Substitutions in a nanobody against an ABM domain-containing protein

The chemical problem at this site on the ABM domain-containing protein is that charged and greasy groups share one surface. Its strands display glutamates among aromatic rings, a helix offers both aliphatic side chains and an arginine, and a loop adds asparagines. A binder has to cover the nonpolar parts without leaving the polar ones short of partners.

Target sequence: MPKIILEGHIVVAGGDLPAVTSALPTHIQLTRQEAGCLCFEVTQNPNAENIFFVYEEFIDRAAFEKHQRRLRSSDWGRATANVQRHYQVREVH

Starting nanobody (VHH): QLQLVESGGGLVQAGGSMRLSCAASRNIYPFTVGWHRQAPGKQRELVAKIILSYTHFADSVKGRFTISRDNTKNTVYLQMNSLKVEDTAVYYCAAKRSFDSKTYWGQGTQVTVSS

Co-folded model of the target and the binder:
Amino acid sequence: MPKIILEGHIVVAGGDLPAVTSALPTHIQLTRQEAGCLCFEVTQNPNAENIFFVYEEFIDRAAFEKHQRRLRSSDWGRATANVQRHYQVREVH
Amino acid sequence: QLQLVESGGGLVQAGGSMRLSCAASRNIYPFTVGWHRQAPGKQRELVAKIILSYTHFADSVKGRFTISRDNTKNTVYLQMNSLKVEDTAVYYCAAKRSFDSKTYWGQGTQVTVSS
Repeated sequence: MPKIILEGHIVVAGGDLPAVTSALPTHIQLTRQEAGCLCFEVTQNPNAENIFFVYEEFIDRAAFEKHQRRLRSSDWGRATANVQRHYQVREVH
Repeated sequence: QLQLVESGGGLVQAGGSMRLSCAASRNIYPFTVGWHRQAPGKQRELVAKIILSYTHFADSVKGRFTISRDNTKNTVYLQMNSLKVEDTAVYYCAAKRSFDSKTYWGQGTQVTVSS
């Protein structure tokens, strides 16, 4: 089963920034604890506070899809409902 | 445990070019990797950093320095062009993960720019 990598950035509207920033530490903690999460990094751009770089690795597509289901009902999922997403998902053998 | 080793420093004339290398003991692609410098009697300052594919430069080096990486070698490069005497410093490589308080530092490499 190929590893899944998600990489890129999101753009957060100014009104959503407090909620996204507040939810981020817990989101990282919970994601890194998920079985099949190999790497999970979210880094705010120090020169553009509304841009967050995202890098994720999951052991297989099942683990990635389970993560996606969990995040949709999470505080992170709610806080990021309206962000612009500029990332790609790829499989690595 | 992450180890960083800088290389490529030395003596160069003003207007010249030099490339620094930061070799990591393991994959650092997910890390924020930066170059810092410290001139005698001054505070250490950020020069450049790379986060995934995104780069940032201090105003004093913008347009003259570039940063790149070779993930097959776990190495990040600082290309320094149009060097000035004020670029003289010890250059340090640093790496940090998101939401981690620990920053990993290399030993530093001396860059001396003569007029």

All structures and binding outcomes here are computed predictions, and none has been measured. Numbering runs sequentially along each chain and follows no antibody scheme. Residues belong to the nanobody unless marked as the target's. Each design is compared with the baseline, meaning the best variant so far.

The first design is Asp100Glu in CDR3, where the aspartate has no steady contact with the target. The predicted effect is strongly positive, and Glu100 enters the baseline. It forms a salt bridge with target Arg32, while Phe31 in CDR1 gains contact with target Glu41. Since the charge is unchanged, the likely explanation is reach: one more methylene brings the carboxylate to the arginine.

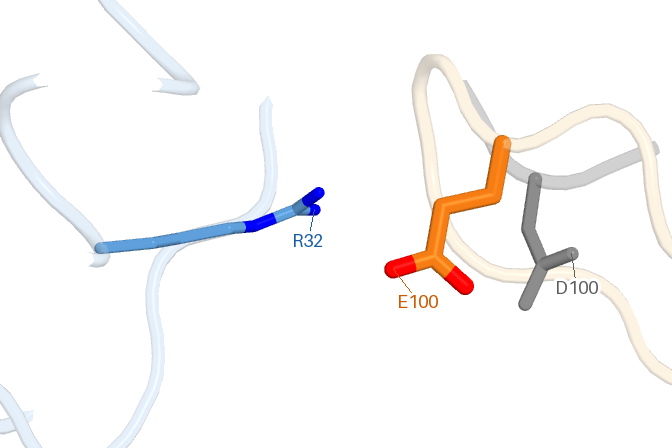
Asp100Glu beside target Arg32, with the old side chain in gray, the new one in orange and the target in blue. The close-ups each come from a single predicted structure, whose polar contacts are dashed; the discussion ignores those that don't recur across predictions.

Glu100Tyr replaces that partner of target Arg32 with an aromatic ring. Here the predicted effect is strongly negative. No reliable binding pose emerges, plausibly because a neutral phenol cannot supply the charge pairing.

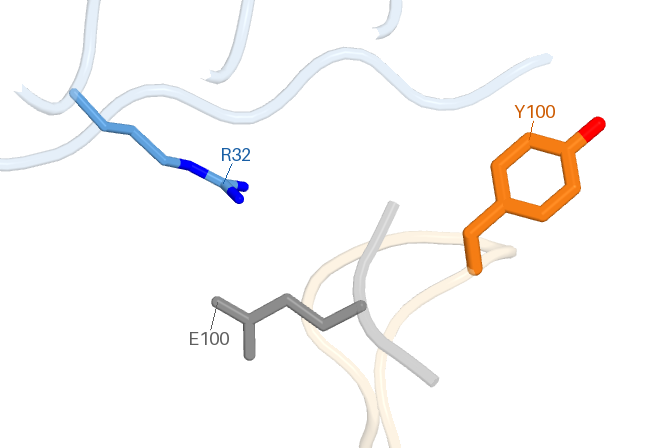
Glu100Tyr laid onto the baseline pose, with target Arg32.

Ser98Arg changes a CDR3 serine that hydrogen bonds to target Arg32 and Glu41 through both backbone and side chain. The serine also rests against target Val42 and bonds to its backbone. The result is a large negative predicted effect, with no dependable placement of the nanobody. Arginine is probably too long for this close-fitting network, and it brings positive charge near target Arg32.

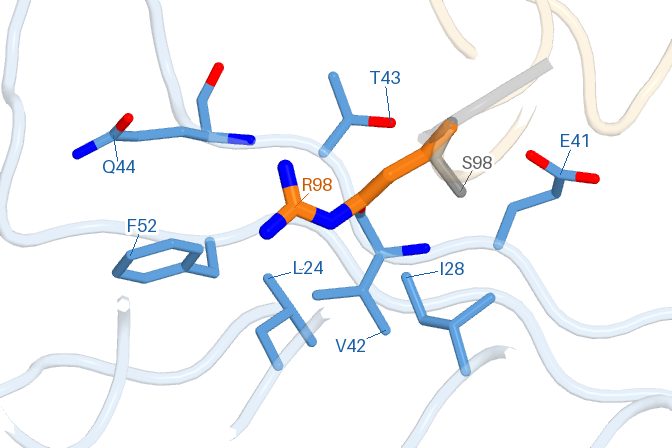
Ser98Arg laid onto the baseline pose, with target residues including Ile28, Glu41, Val42 and Thr43.

In CDR2, Leu52Tyr alters a leucine that sits against target Tyr55. Its predicted effect is sharply negative. The modelled complex is uncertain, so crowding of the strand surface by the larger, rigid ring is only an inference.

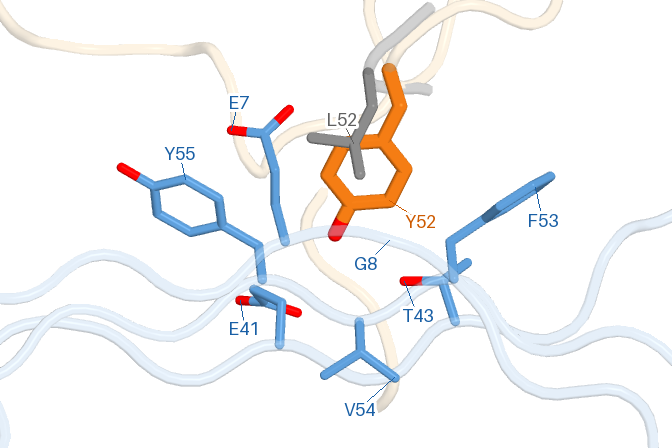
Leu52Tyr with target residues including Glu7, Phe53 and Tyr55.

Pro30Ala changes the CDR1 proline that touches target Cys39 and Tyr55. The predicted effect is negative by a wide margin. Alanine keeps only the contact with target Tyr55, and elsewhere Phe31, Tyr54 and Ser98 lose their packing against target Glu41, Asn45 and Val42, respectively. Losses across all three CDRs suggest that the proline's constrained backbone helps seat the whole nanobody.

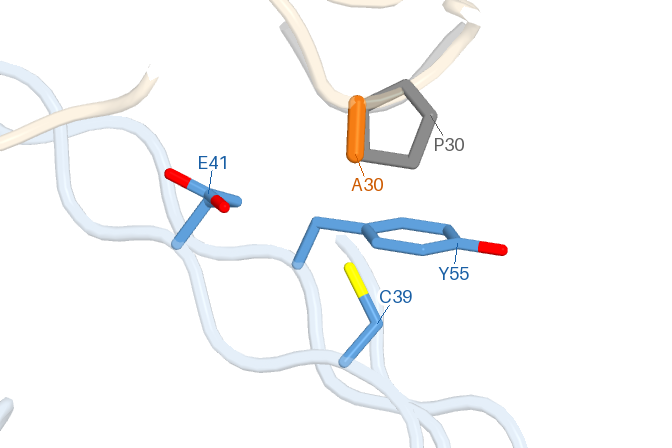
Pro30Ala with target Cys39, Glu41 and Tyr55.

Ser98Tyr returns to the serine bonded to target Arg32, Glu41 and Val42. The predicted effect is heavily negative, and the variant has no trustworthy pose. Tyrosine keeps a hydroxyl but holds it at the far end of a ring, presumably well beyond the serine's partners.

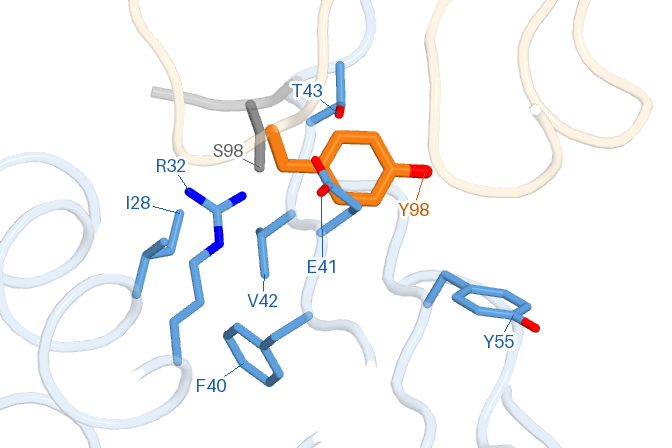
Ser98Tyr laid onto the baseline pose, with target residues including Arg32, Glu41 and Val42.

Ile51Asn puts an amide in CDR2 where isoleucine lies against target Thr43 and Phe53. This gives a strongly negative predicted effect and leaves the binding geometry unresolved. The two side chains are broadly similar in size, so the likely cost is the loss of a branched, nonpolar surface against the target's ring.

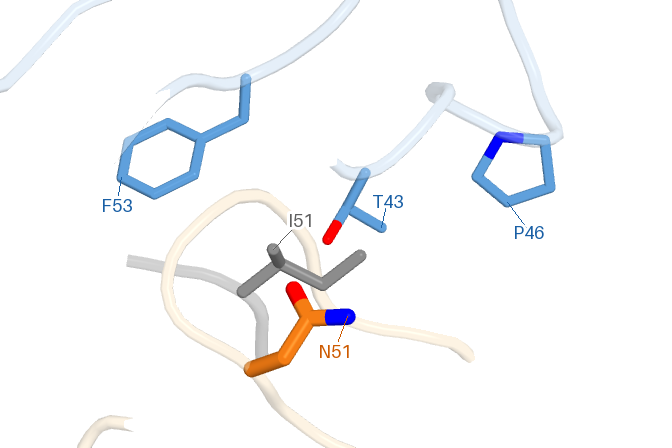
Ile51Asn with target Thr43, Pro46 and Phe53.

Pro30Arg exchanges the proline on target Cys39 and Tyr55 for a long, charged residue. The predicted effect is large and negative. There is no reliable pose to inspect, but arginine, like alanine, gives up a compact ring that probably both shapes the loop and fits the surface.

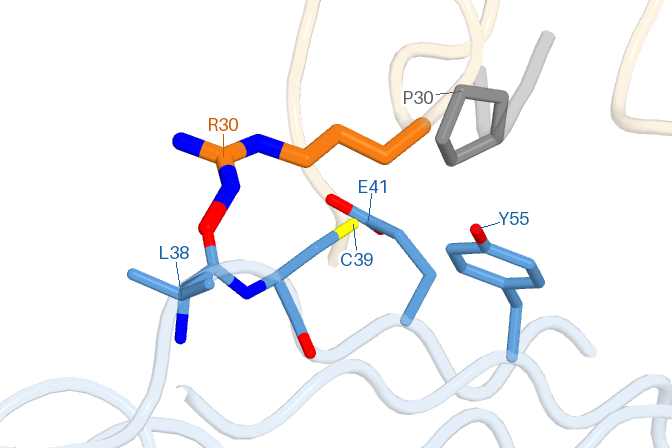
Pro30Arg with target Leu38, Cys39, Glu41 and Tyr55.

Leu52Asn keeps roughly the shape of the leucine on target Tyr55 while making it polar. The predicted effect proves strongly negative, with no convincing arrangement of the complex. Burying an amide costs its hydrogen bonds to water, and this spot may offer nothing in return.

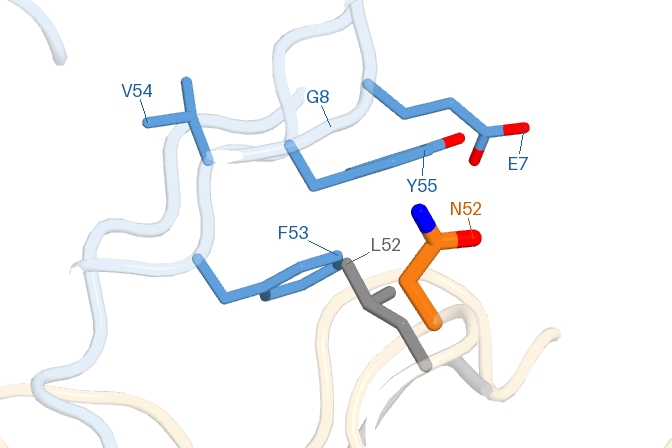
Leu52Asn with target Glu7, Gly8, Phe53, Val54 and Tyr55.

Phe31Leu trims the CDR1 side chain that leans on target Glu41. The predicted effect is positive, so Leu31 joins Glu100 in the baseline. Leucine only grazes target Glu41, and Arg97 also loses its packing there, so the contacts do not explain the gain. One possibility is that the carboxylate is better off with less nonpolar bulk beside it.

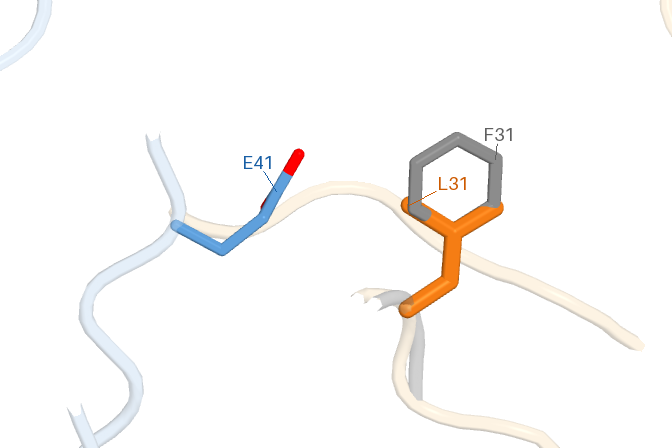
Phe31Leu beside target Glu41.

Phe99Pro replaces the CDR3 ring resting on Pro25 and Ile28 of the target's helix. A large negative predicted effect follows, and the nanobody cannot be placed with confidence. Proline probably covers less of this hydrophobic patch, and it may distort the backbone next to Ser98.

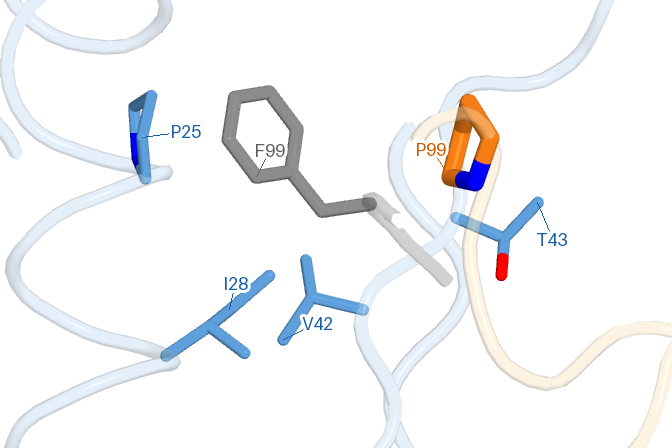
Phe99Pro laid onto the baseline pose, with target Pro25, Ile28, Val42 and Thr43.

His56Tyr changes a CDR2 histidine that hydrogen bonds to Asn47 in the target's loop. The predicted effect is about neutral, and the baseline keeps histidine. Tyrosine makes only glancing contact with target Asn47, which suggests that the original hydrogen bond is worth little or that its loss is offset.

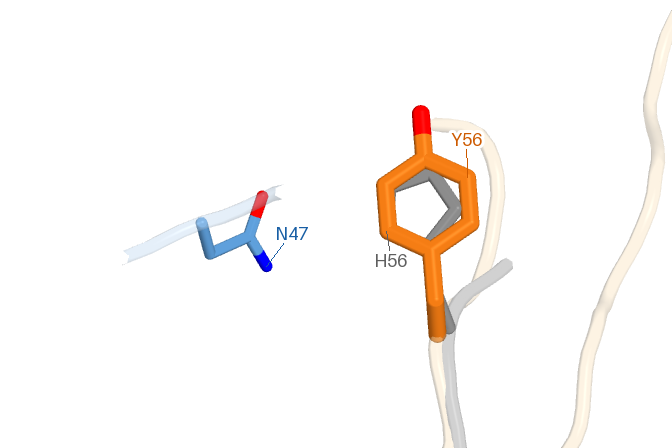
His56Tyr beside target Asn47.

His56Phe replaces the same partner of target Asn47 with a plain phenyl ring. This time the predicted effect is positive, and Phe56 is carried forward with Leu31 and Glu100. The ring nestles against target Asn45, Pro46, Asn47 and Phe53. Arg97 regains its packing against target Glu41, while Tyr54 gives up its contact with target Asn45 and its hydrogen bond to target Asn47. Broader packing seems to outweigh those losses, and tyrosine may miss this fit because its hydroxyl needs room or a polar partner.

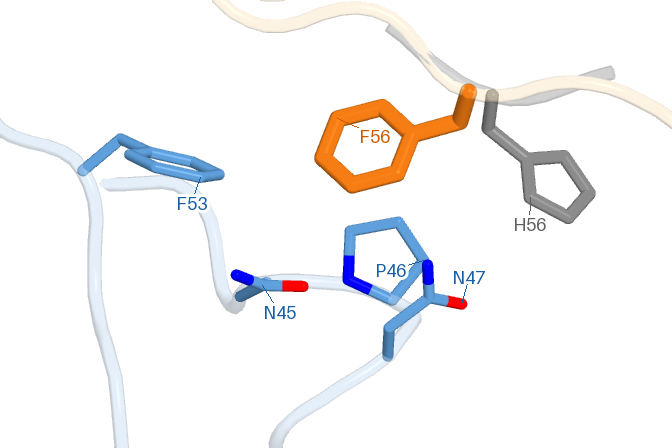
His56Phe with target Asn45, Pro46, Asn47 and Phe53.

Leu52Val shortens the side chain that meets target Tyr55. Against the updated baseline, the predicted effect is strongly negative. Valine touches target Phe53 instead, Ile51 and Tyr54 both lose that ring, and Phe56 loses target Asn45. Hydrophobicity alone is apparently insufficient, and a shorter residue that branches next to the backbone may shift how CDR2 sits.

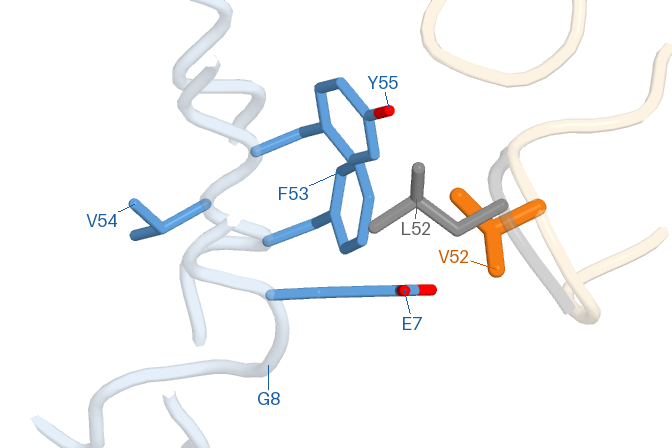
Leu52Val with target Glu7, Gly8, Phe53, Val54 and Tyr55.

Arg97Asn alters a CDR3 residue in mixed surroundings. The arginine lies against target Glu41 and forms a salt bridge with it, but it also touches the like-charged target Arg32. The predicted effect comes out strongly negative. Asparagine still contacts target Glu41 and hydrogen bonds to it, so the salt bridge and longer reach appear to be worth more than relief from repulsion.

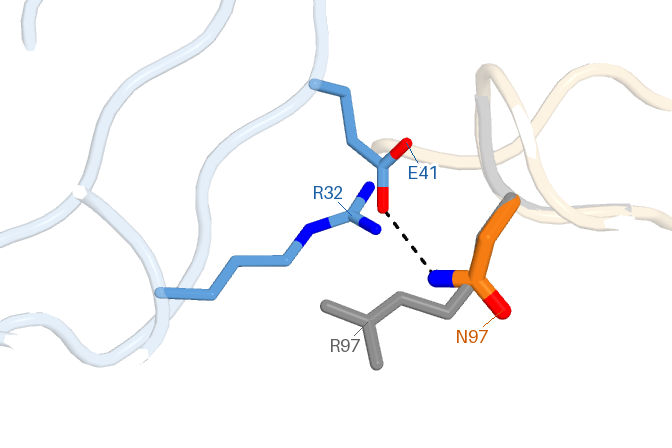
Arg97Asn with target Arg32 and Glu41.

Leu52Met puts a flexible, unbranched chain in place of the leucine on target Tyr55. The predicted effect is negative, though less so than for the other substitutions here. Methionine touches target Phe53, Val54 and Tyr55, and both Pro30 and Leu31 gain contact with target Glu41. These added contacts do not account for the decline, which might reflect the cost of ordering a flexible chain or of crowding the carboxylate.

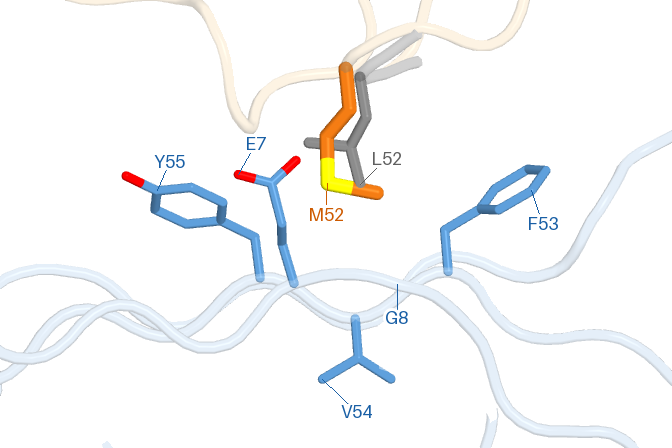
Leu52Met with target Glu7, Gly8, Phe53, Val54 and Tyr55.

Glu100Trp swaps the carboxylate paired with target Arg32 for an indole. The outcome is a large negative predicted effect. Tryptophan can stack against arginine, but here it hardly meets it. Together with the aspartate and tyrosine variants, this points to a need for both negative charge and sufficient length.

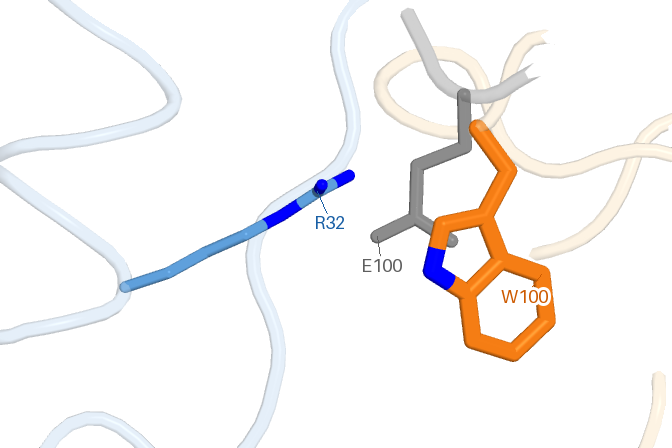
Glu100Trp beside target Arg32.

Ile51Phe enlarges a residue that now contacts target Thr43, Pro46 and Phe53. Its predicted effect is strongly negative. The ring keeps target Thr43 and Phe53 but trades target Pro46 for Glu41, and Phe56 loses target Asn45 and Asn47. The extra bulk probably eases CDR2 away from the target's loop.

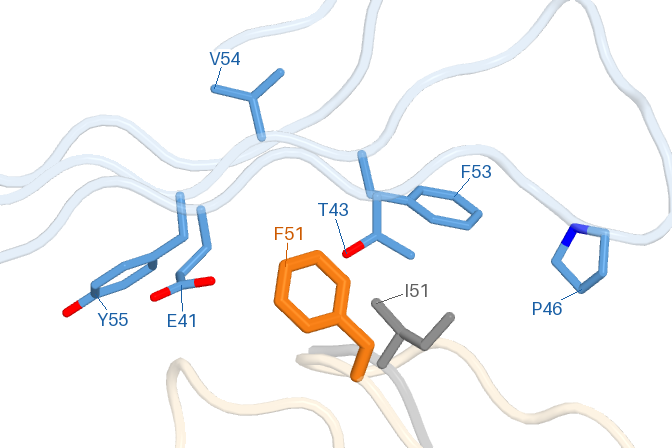
Ile51Phe with target residues including Glu41, Thr43, Pro46 and Phe53.

The best design overall combines Phe31Leu, His56Phe and Asp100Glu. Relative to the start, the predicted effect is strongly positive, and the interface is modelled with confidence.

Its sequence: QLQLVESGGGLVQAGGSMRLSCAASRNIYPLTVGWHRQAPGKQRELVAKIILSYTFFADSVKGRFTISRDNTKNTVYLQMNSLKVEDTAVYYCAAKRSFESKTYWGQGTQVTVSS

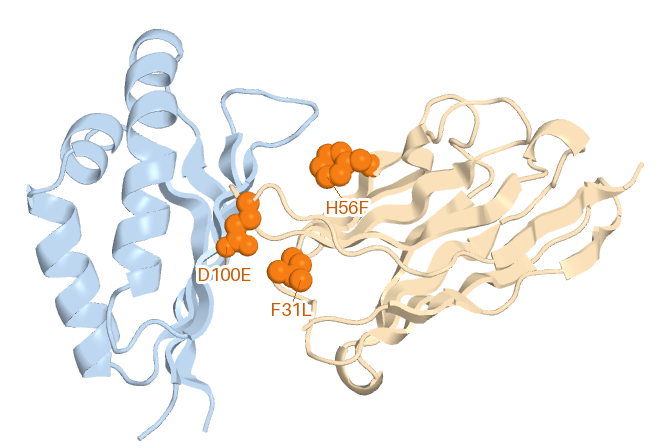
The whole complex, with the target in pale blue, the nanobody in pale orange, and Leu31, Phe56 and Glu100 as orange spheres.

For this target, the predictions favor a CDR3 that answers both of the charges facing it, with Arg97 for target Glu41 and Glu100 for target Arg32. Between them, they favor a small Ser98 that hydrogen bonds to both partners and an aromatic Phe99 that covers target Leu24, Pro25 and Ile28.

Across the strands and loop, they favor nonpolar side chains of particular shapes: Pro30 and Leu52 against target Tyr55, Ile51 against target Thr43 and Phe53, and Phe56 along target Asn45 to Asn47. Leucine is preferred to phenylalanine at position 31. Tyr29, which meets target Glu7 and Tyr55, and Tyr54, which meets target Phe53, also form part of the modelled interface, but no substitution tests them.

The predictions argue against bulk at position 98, proline at 99, neutral residues at 97 or 100, and replacing the proline at 30. At 51 and 52, they disfavor polar side chains as well as nonpolar ones of a different size or branching, even when those touch more of the target.